# Designing a minibinder for a bacterial CoA pyrophosphatase

Target, a bacterial CoA pyrophosphatase: MTTAIADELRRRLAGDEASANVDLAHETEAAVLVPLFLVGEELHAVFTKRREDMRRHPGEISFPGGRRDHEREPLQTTALREAEEEVGLTPASVELVGTLAPVRTFVTGYVIYPHVGLIPRPDTDWVVSENEVAQVMELPLKALVAGFDKRPVTRRGMTWSTDSYVVGDHFIWGATARILGDLLERIGPLGSA

Starting minibinder: SEEERLREFQEGFDQMMNDYYDELFYFLDDPEERFADEGLTDEELEDKVFLIFLRRFLKKFLR

The two are predicted to dock like this:
């Protein structure tokens, strides 16, 4: 069963690896893991939510991830290592099925490489990094699709329109929404089942 | 037309703001190690980055 969905995900996520790119060793490279699992036929994704008392990005929702430990660490290794550190996800349990478009910054020289991994349905509590993670969320892709809209956000007196996903009281925007949107576009009907 | 120009400006502004906050989302995850020598507060650093994005946006629409 997971093998059939893994093959379909691989097919849909097959793409332009050149943008994934290995040519950027002089920039700060980071990776995120986009963990997916099935409940019946419905795909769910795993997100983290930052603690509200953190100085930076309190309460923000993101995929697990982080920076390379060193220049030679493969980015897929970075994604798996950070996911284990943040939510206790065992790397061996993750079947990597593809990548999504990198997210590049203009000023600080960051490049974020999203990796999509199929995991077994979680059946125990997540083991979180208590210093950083307030909550781990398992959200159905169907609910995320239904919760998409362009919504106003206001920061420091400026209001603008942003792509966002709302499920319950969870508001997903920014780079996380950009990565999620790329995923949902590529996997098509698999996100609507 | 004037309506088209306003629409293009608003869309460009929205894009600039989204790009700027993408920058902050990943950048400020480790700002202390990267910019510690500059002595800026978080707000001052955010303002510095914002001005770069704003200048780029204005060059596009004021030319």
């Amino acid at each position: 069963m997971t093998t059939a969905i893994a093959d379909e995900l691989r097919r849909r996520l097959a793409g332009d690896e050149a943008s994934a790119n290995v040519d950027l060793a002089h920039e700060t490279e980071a990776a995120v893991l986009v963990p997916l699992f099935l409940v019946g036929e419905e795909l769910h994704a795993v997100f983290t939510k930052r603690r509200e008392d953190m100085r930076r990005h309190p309460g923000e929702i993101s995929f697990p991830g982080g920076r390379r430990d060193h220049e030679r660490e493969p980015l897929q290794t970075t994604a798996l290592r950070e996911a284990e550190e943040e939510v206790g996800l065992t790397p061996a349990s993750v079947e990597l099925v593809g990548t999504l478009a990198p997210v590049r910054t203009f000023v600080t020289g960051y490049v974020i490489y999203p990796h999509v991994g199929l995991i077994p349905r979680p059946d125990t509590d997540w083991v979180v990094s208590e210093n950083e993670v307030a909550q781990v969320m398992e959200l159905p892709l169907k609910a995320l699709v239904a919760g998409f809209d362009k919504r106003p956000v206001t920061r420091r007196g400026m209001t603008w329109s942003t792509d966002s996903y709302v499920v319950g009281d969870h508001f997903i925007w920014g780079a996380t929404a950009r990565i999620l949107g790329d995923l949902l576009e590529r996997i098509g009907p698999l996100g609507s089942a | 037309s004037e309506e088209e120009r306003l629409r293009e400006f608003q869309e460009g502004f929205d894009q600039m703001m989204n790009d700027y906050y993408d920058e902050l989302f990943y950048f400020l995850d480790d700002p202390e190690e990267r910019f510690a020598d500059e002595g800026l507060t978080d707000e001052e650093l955010e303002d510095k980055v914002f001005l770069i994005f704003l200048r780029r946006f204005l060059k596009k629409f004021l030319r």

All structures and binding effects here are computed, not measured.

## Y21I+F27Y

In the starting binder, our reference, the first helix sets Tyr21 against target Arg155, Trp160 and Trp173, and Phe27 against Thr108. Would Y21I+F27Y be an upgrade? No, a predicted downgrade. Ile21 keeps the same neighbors and Tyr27 adds target Tyr110. Losing the ring at 21 may hurt, but neither substitution is isolated.

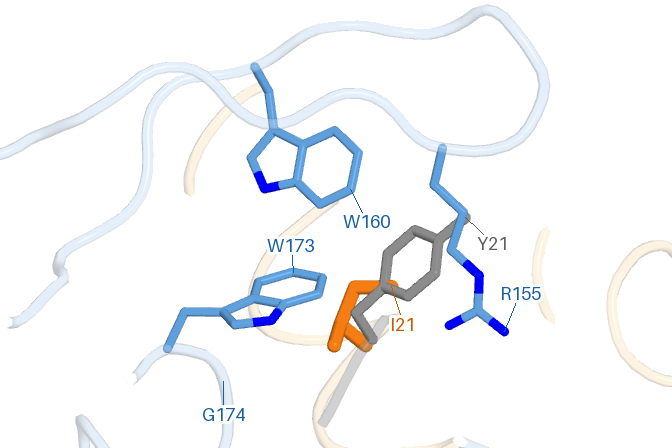
Y21I near target Arg155, Trp160 and Trp173, with the old side chain gray, the new one orange and target residues blue. Here and below, any dashes link polar atoms that lie close in one sampled model; the discussion ignores those that don't recur across predictions.

## R56A

Binder Arg56, on the second helix, grazes target Phe106. How would a candidate with R56A compare? Its predicted affinity is roughly unchanged. Ala56 rests on target Val107, and the long, charged side chain seems dispensable here.

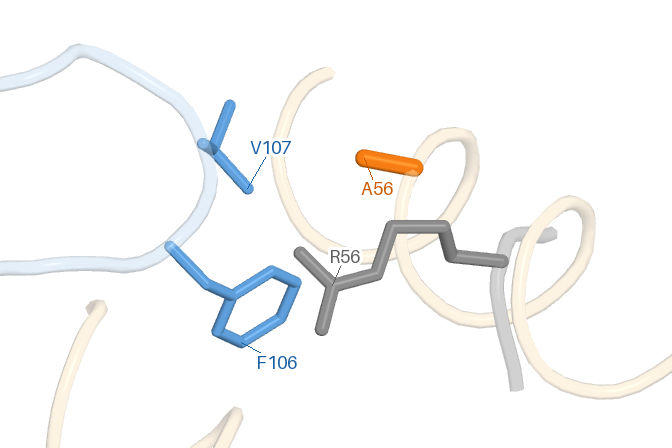
R56A beside target Phe106 and Val107.

## E46D

On the second helix, binder Glu46 forms a salt bridge with target Arg156. Is binding preserved, improved or reduced after E46D? Reduced, by prediction. The shorter acid pairs with target Arg56 instead, an exchange that does not clearly explain the loss.

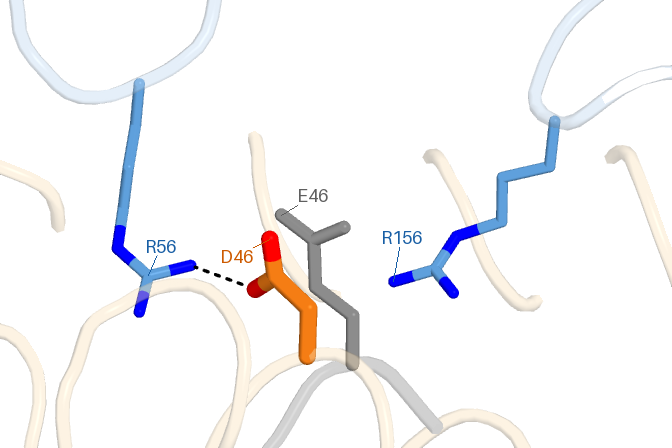
E46D with target Arg56 and Arg156.

## L28M

Binder Leu28, on the first helix, only brushes target His57. Would swapping in L28M help? It is predicted to be a wash. Met28 hydrogen-bonds to target Arg56 through its backbone, which needs no particular side chain.

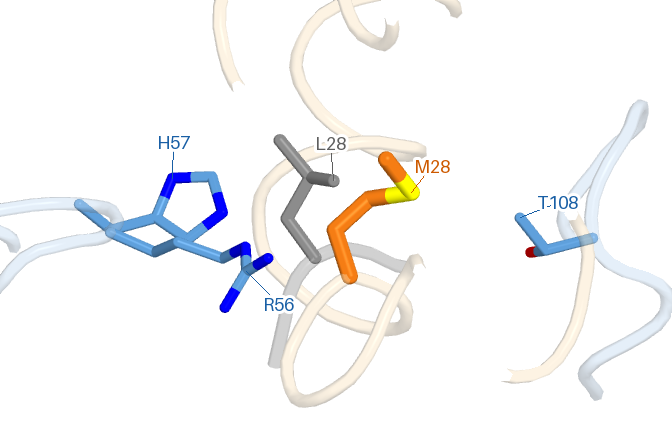
L28M near target Arg56 and His57.

## M17L+E23R

Binder Met17 lies against target Met158 and Trp160, while Glu23 nestles into the Thr105–Thr108 loop, hydrogen-bonding to its backbone and to Thr108. What happens to affinity with M17L+E23R? It is predicted to fall sharply. No reliable bound arrangement emerges. A long, positive arginine may suit that loop poorly, though branched Leu17 could also be responsible.

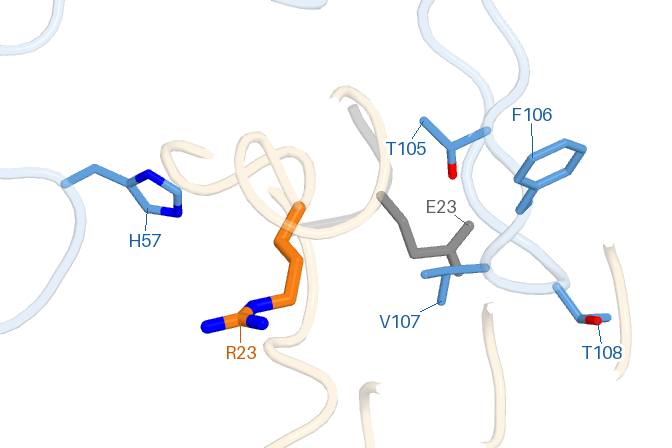
E23R with target His57 and Thr105 through Thr108.

## E33D

Binder Glu33, late in the first helix, pairs with target Arg67. Does E33D preserve, improve or reduce binding? Predicted binding is preserved. Asp33 has no lasting target contact, but binder Asp30 now reaches Arg67 and Tyr110, perhaps compensating.

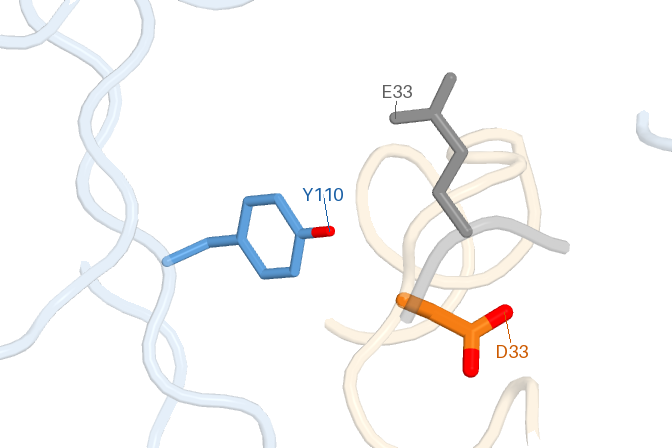
E33D near target Tyr110, with the old binder laid onto the new pose.

## Y26W

Binder Tyr26, on the first helix, sits against target Ile112 and Ala175. Suppose we make Y26W: is that an upgrade? Yes, a predicted upgrade. Tryptophan keeps those contacts and adds Val32 and Thr105, so its larger ring probably fills this mostly nonpolar pocket better. This candidate becomes the reference.

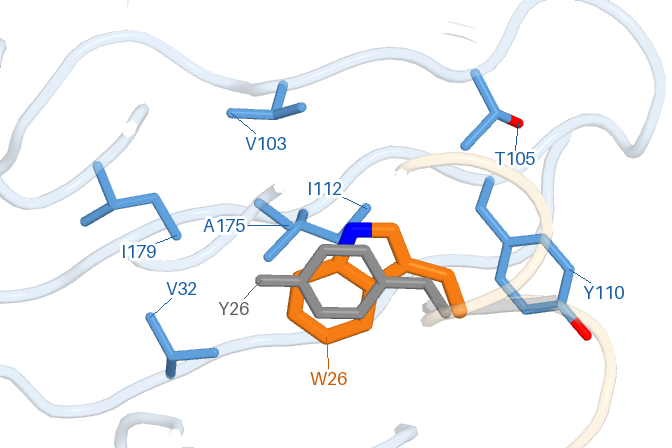
Y26W among target Val32, Thr105, Ile112 and Ala175.

## W26L+D47Q

Binder Trp26 now occupies that pocket, and Asp47, on the second helix, pairs with target Arg156. How would W26L+D47Q compare? Its predicted affinity is lower. Leu26 loses Val32 and Ala175, and neutral Gln47 has no steady partner. The emptier pocket, the missing salt bridge or both could matter.

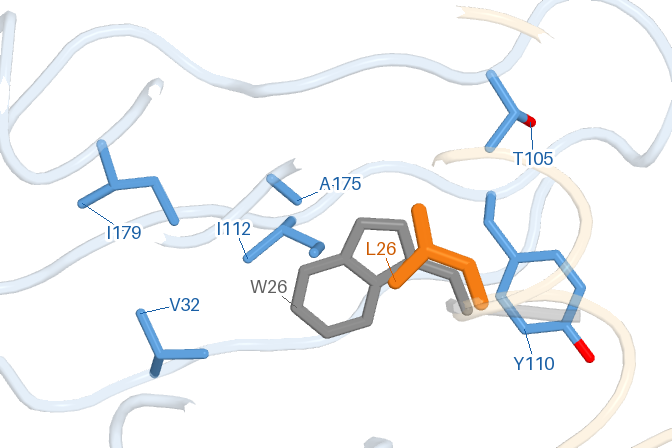
W26L among target Val32, Thr105, Ile112 and Ala175.

## E32D

In this reference, binder Glu32 of the first helix bridges to target Arg67. Is binding preserved, improved or reduced by E32D? Preserved, in the prediction. The shorter Asp32 hardly reaches Arg67, suggesting that the bridge contributes little.

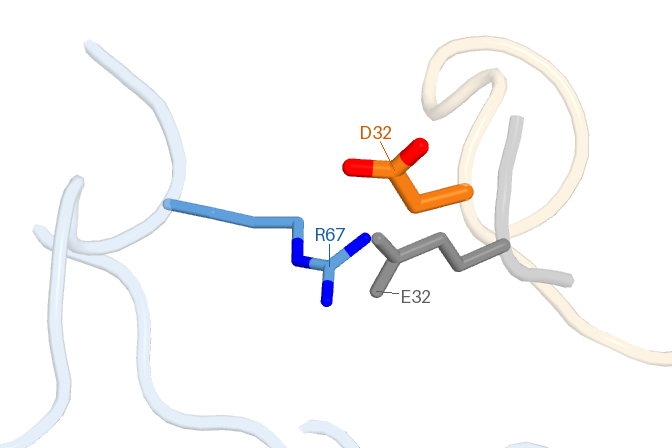
E32D beside target Arg67.

## Y21D

Binder Tyr21 still lies against target Arg155, Trp160 and Trp173. Would Y21D be a step up? No, a predicted step down. Asp21 gains a salt bridge to Arg155 but leaves Trp160 and approaches the target's negative Glu60. Repulsion may contribute, and both replacements tried here are consistent with a preference for an aromatic ring.

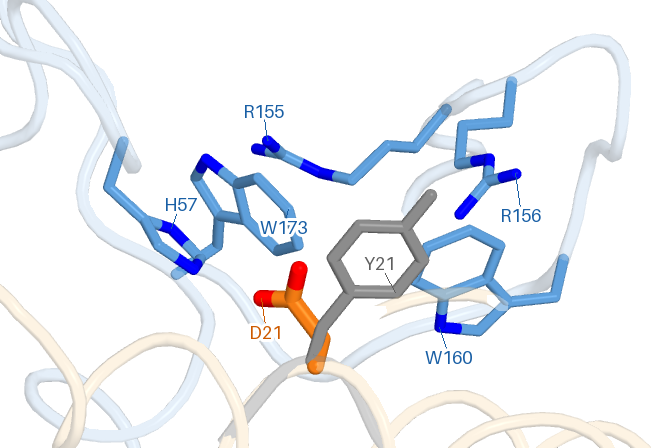
Y21D near target Arg155, Trp160 and Trp173.

## D22W+F25G

On the first helix, binder Asp22 hydrogen-bonds to the backbone of target Ala175 and pairs with Arg178, while Phe25 touches His57, Ser62 and Ala175. Where would D22W+F25G leave affinity? Lower than the reference, by prediction. Trp22 lies against Val103, Ala175 and Arg178 without those polar bonds. Gly25 scarcely meets His57 and may loosen the helix. Their effects cannot be separated.

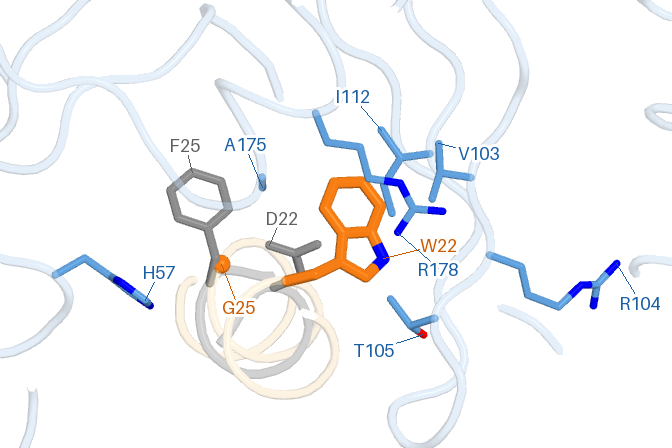
D22W+F25G near target His57, Val103, Ala175 and Arg178.

## E46Q

Binder Glu46 remains paired with target Arg156. Does E46Q preserve, improve or reduce binding? It is predicted to preserve it. Neutral Gln46 only skims Arg156, so losing this bridge probably does not account for the earlier E46D result.

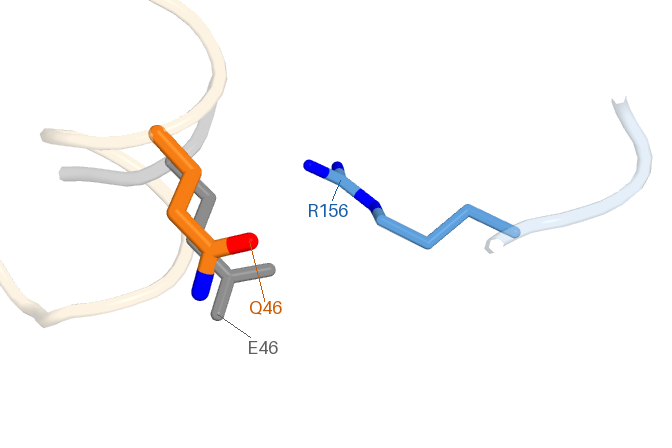
E46Q beside target Arg156.

## E23A

Binder Glu23 hydrogen-bonds to the target backbone from Phe106 to Thr108, and to Thr108's side chain. Would E23A be an upgrade? Yes, the prediction improves. The binder shifts, bringing Ala23 against target Tyr110 and binder Asn18 against Trp173. A small side chain may permit a better overall fit, outweighing the lost hydrogen bonds. This becomes the reference.

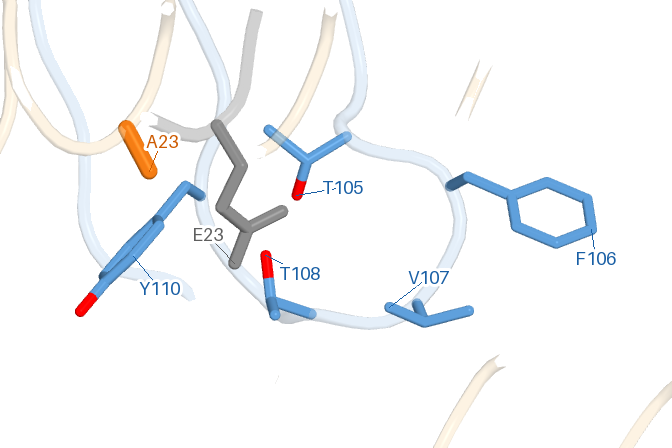
E23A with target Thr105 through Thr108 and Tyr110.

## P31F+R56A

Binder Pro31, on the first helix, barely meets target Tyr110, while binder Arg56 now touches Val107 and hydrogen-bonds to its backbone. How would P31F+R56A compare? Its predicted affinity is higher. Phe31 settles against Tyr110, Ala56 makes little contact, and binder Ile52 and Phe53 gain contacts with target Val107 and Thr105, respectively. Aromatic packing may help, but R56A was neutral only in an earlier pose, so the credit stays with the pair. Both carry forward.

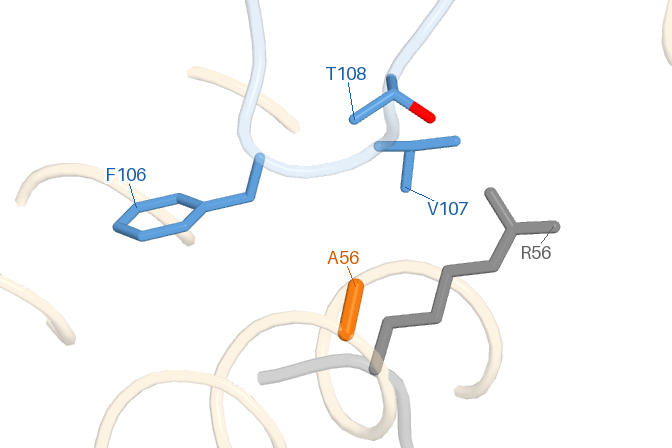
R56A near target Phe106, Val107 and Thr108.

## F27H

Binder Phe27 is now surrounded by target Thr28, Glu29, Ala30, Arg67, Tyr110, Val111 and Ile112. Is binding preserved, improved or reduced with F27H? The prediction says reduced. His27 retains only Thr28 and Tyr110, so the smaller, more polar ring probably fills this site less well.

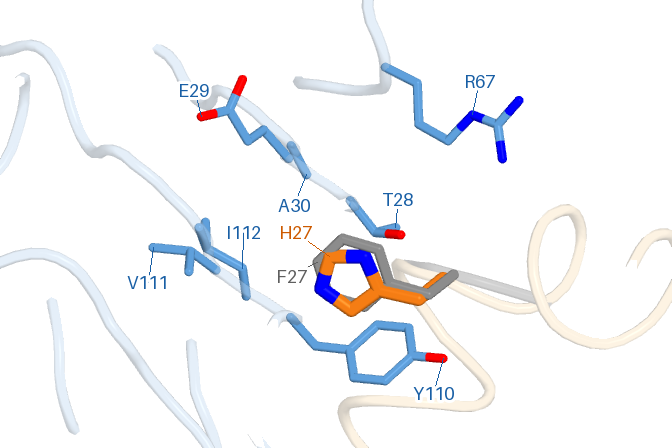
F27H among target Thr28, Ala30, Arg67, Tyr110 and Ile112.

## L24W

Binder Leu24, on the first helix, makes glancing contact with target His57. Would L24W be an upgrade? No, a large predicted downgrade. Trp24 presses against His57 and adds a backbone hydrogen bond, but binder Trp26 loses target Ala30 and Phe27 loses Val111. The bulk may unseat these neighbors, though the contacts hardly explain so large a drop.

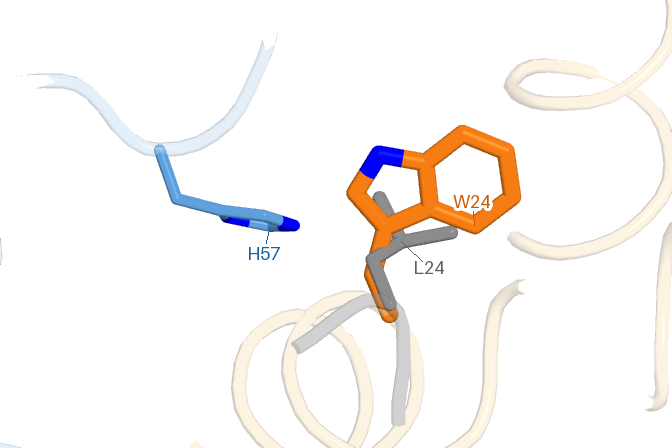
L24W beside target His57.

## What this target wants

The best design carries E23A+Y26W+P31F+R56A and is predicted to bind far better than the start, with a confidently modelled interface.

Final sequence: SEEERLREFQEGFDQMMNDYYDALFWFLDDFEERFADEGLTDEELEDKVFLIFLRAFLKKFLR

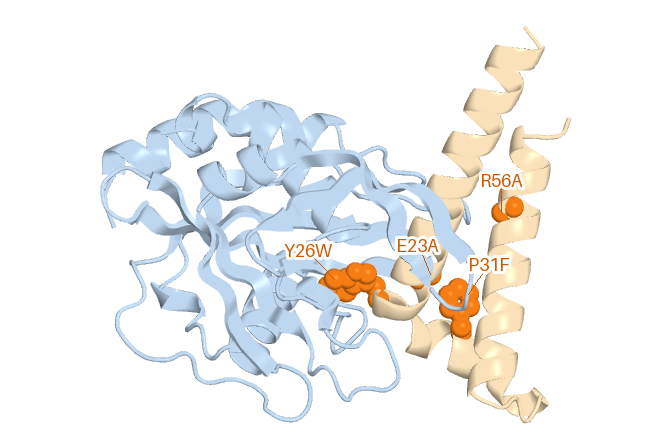
The final complex, with the target pale blue, the binder pale orange and side chains that differ from the start as orange spheres.

The predictions favor an interface carried by aromatic side chains on the binder's first helix. Trp26 fills the target pocket around Val32 and Ile112, Phe27 lies among Ala30, Tyr110 and Val111, and Tyr21 meets Arg155, Trp160 and Trp173. They also favor a small residue at binder position 23, and Phe31 together with Ala56.

Binder Met17, Asp22, Phe25 and Asp47 are reasonable to keep, although each was changed only as part of a pair. The second helix adds nonpolar contacts along the target's Thr105–Val107 loop. The salt bridges tested individually, from binder positions 32, 33 and 46, appear dispensable, though aspartate at 46 fares worse.

The predictions argue against tryptophan at binder position 24, aspartate at 21, histidine at 27 and the M17L+E23R combination. Overall, they favor well-fitted rings, with room for the helix to settle, over extra charge pairs.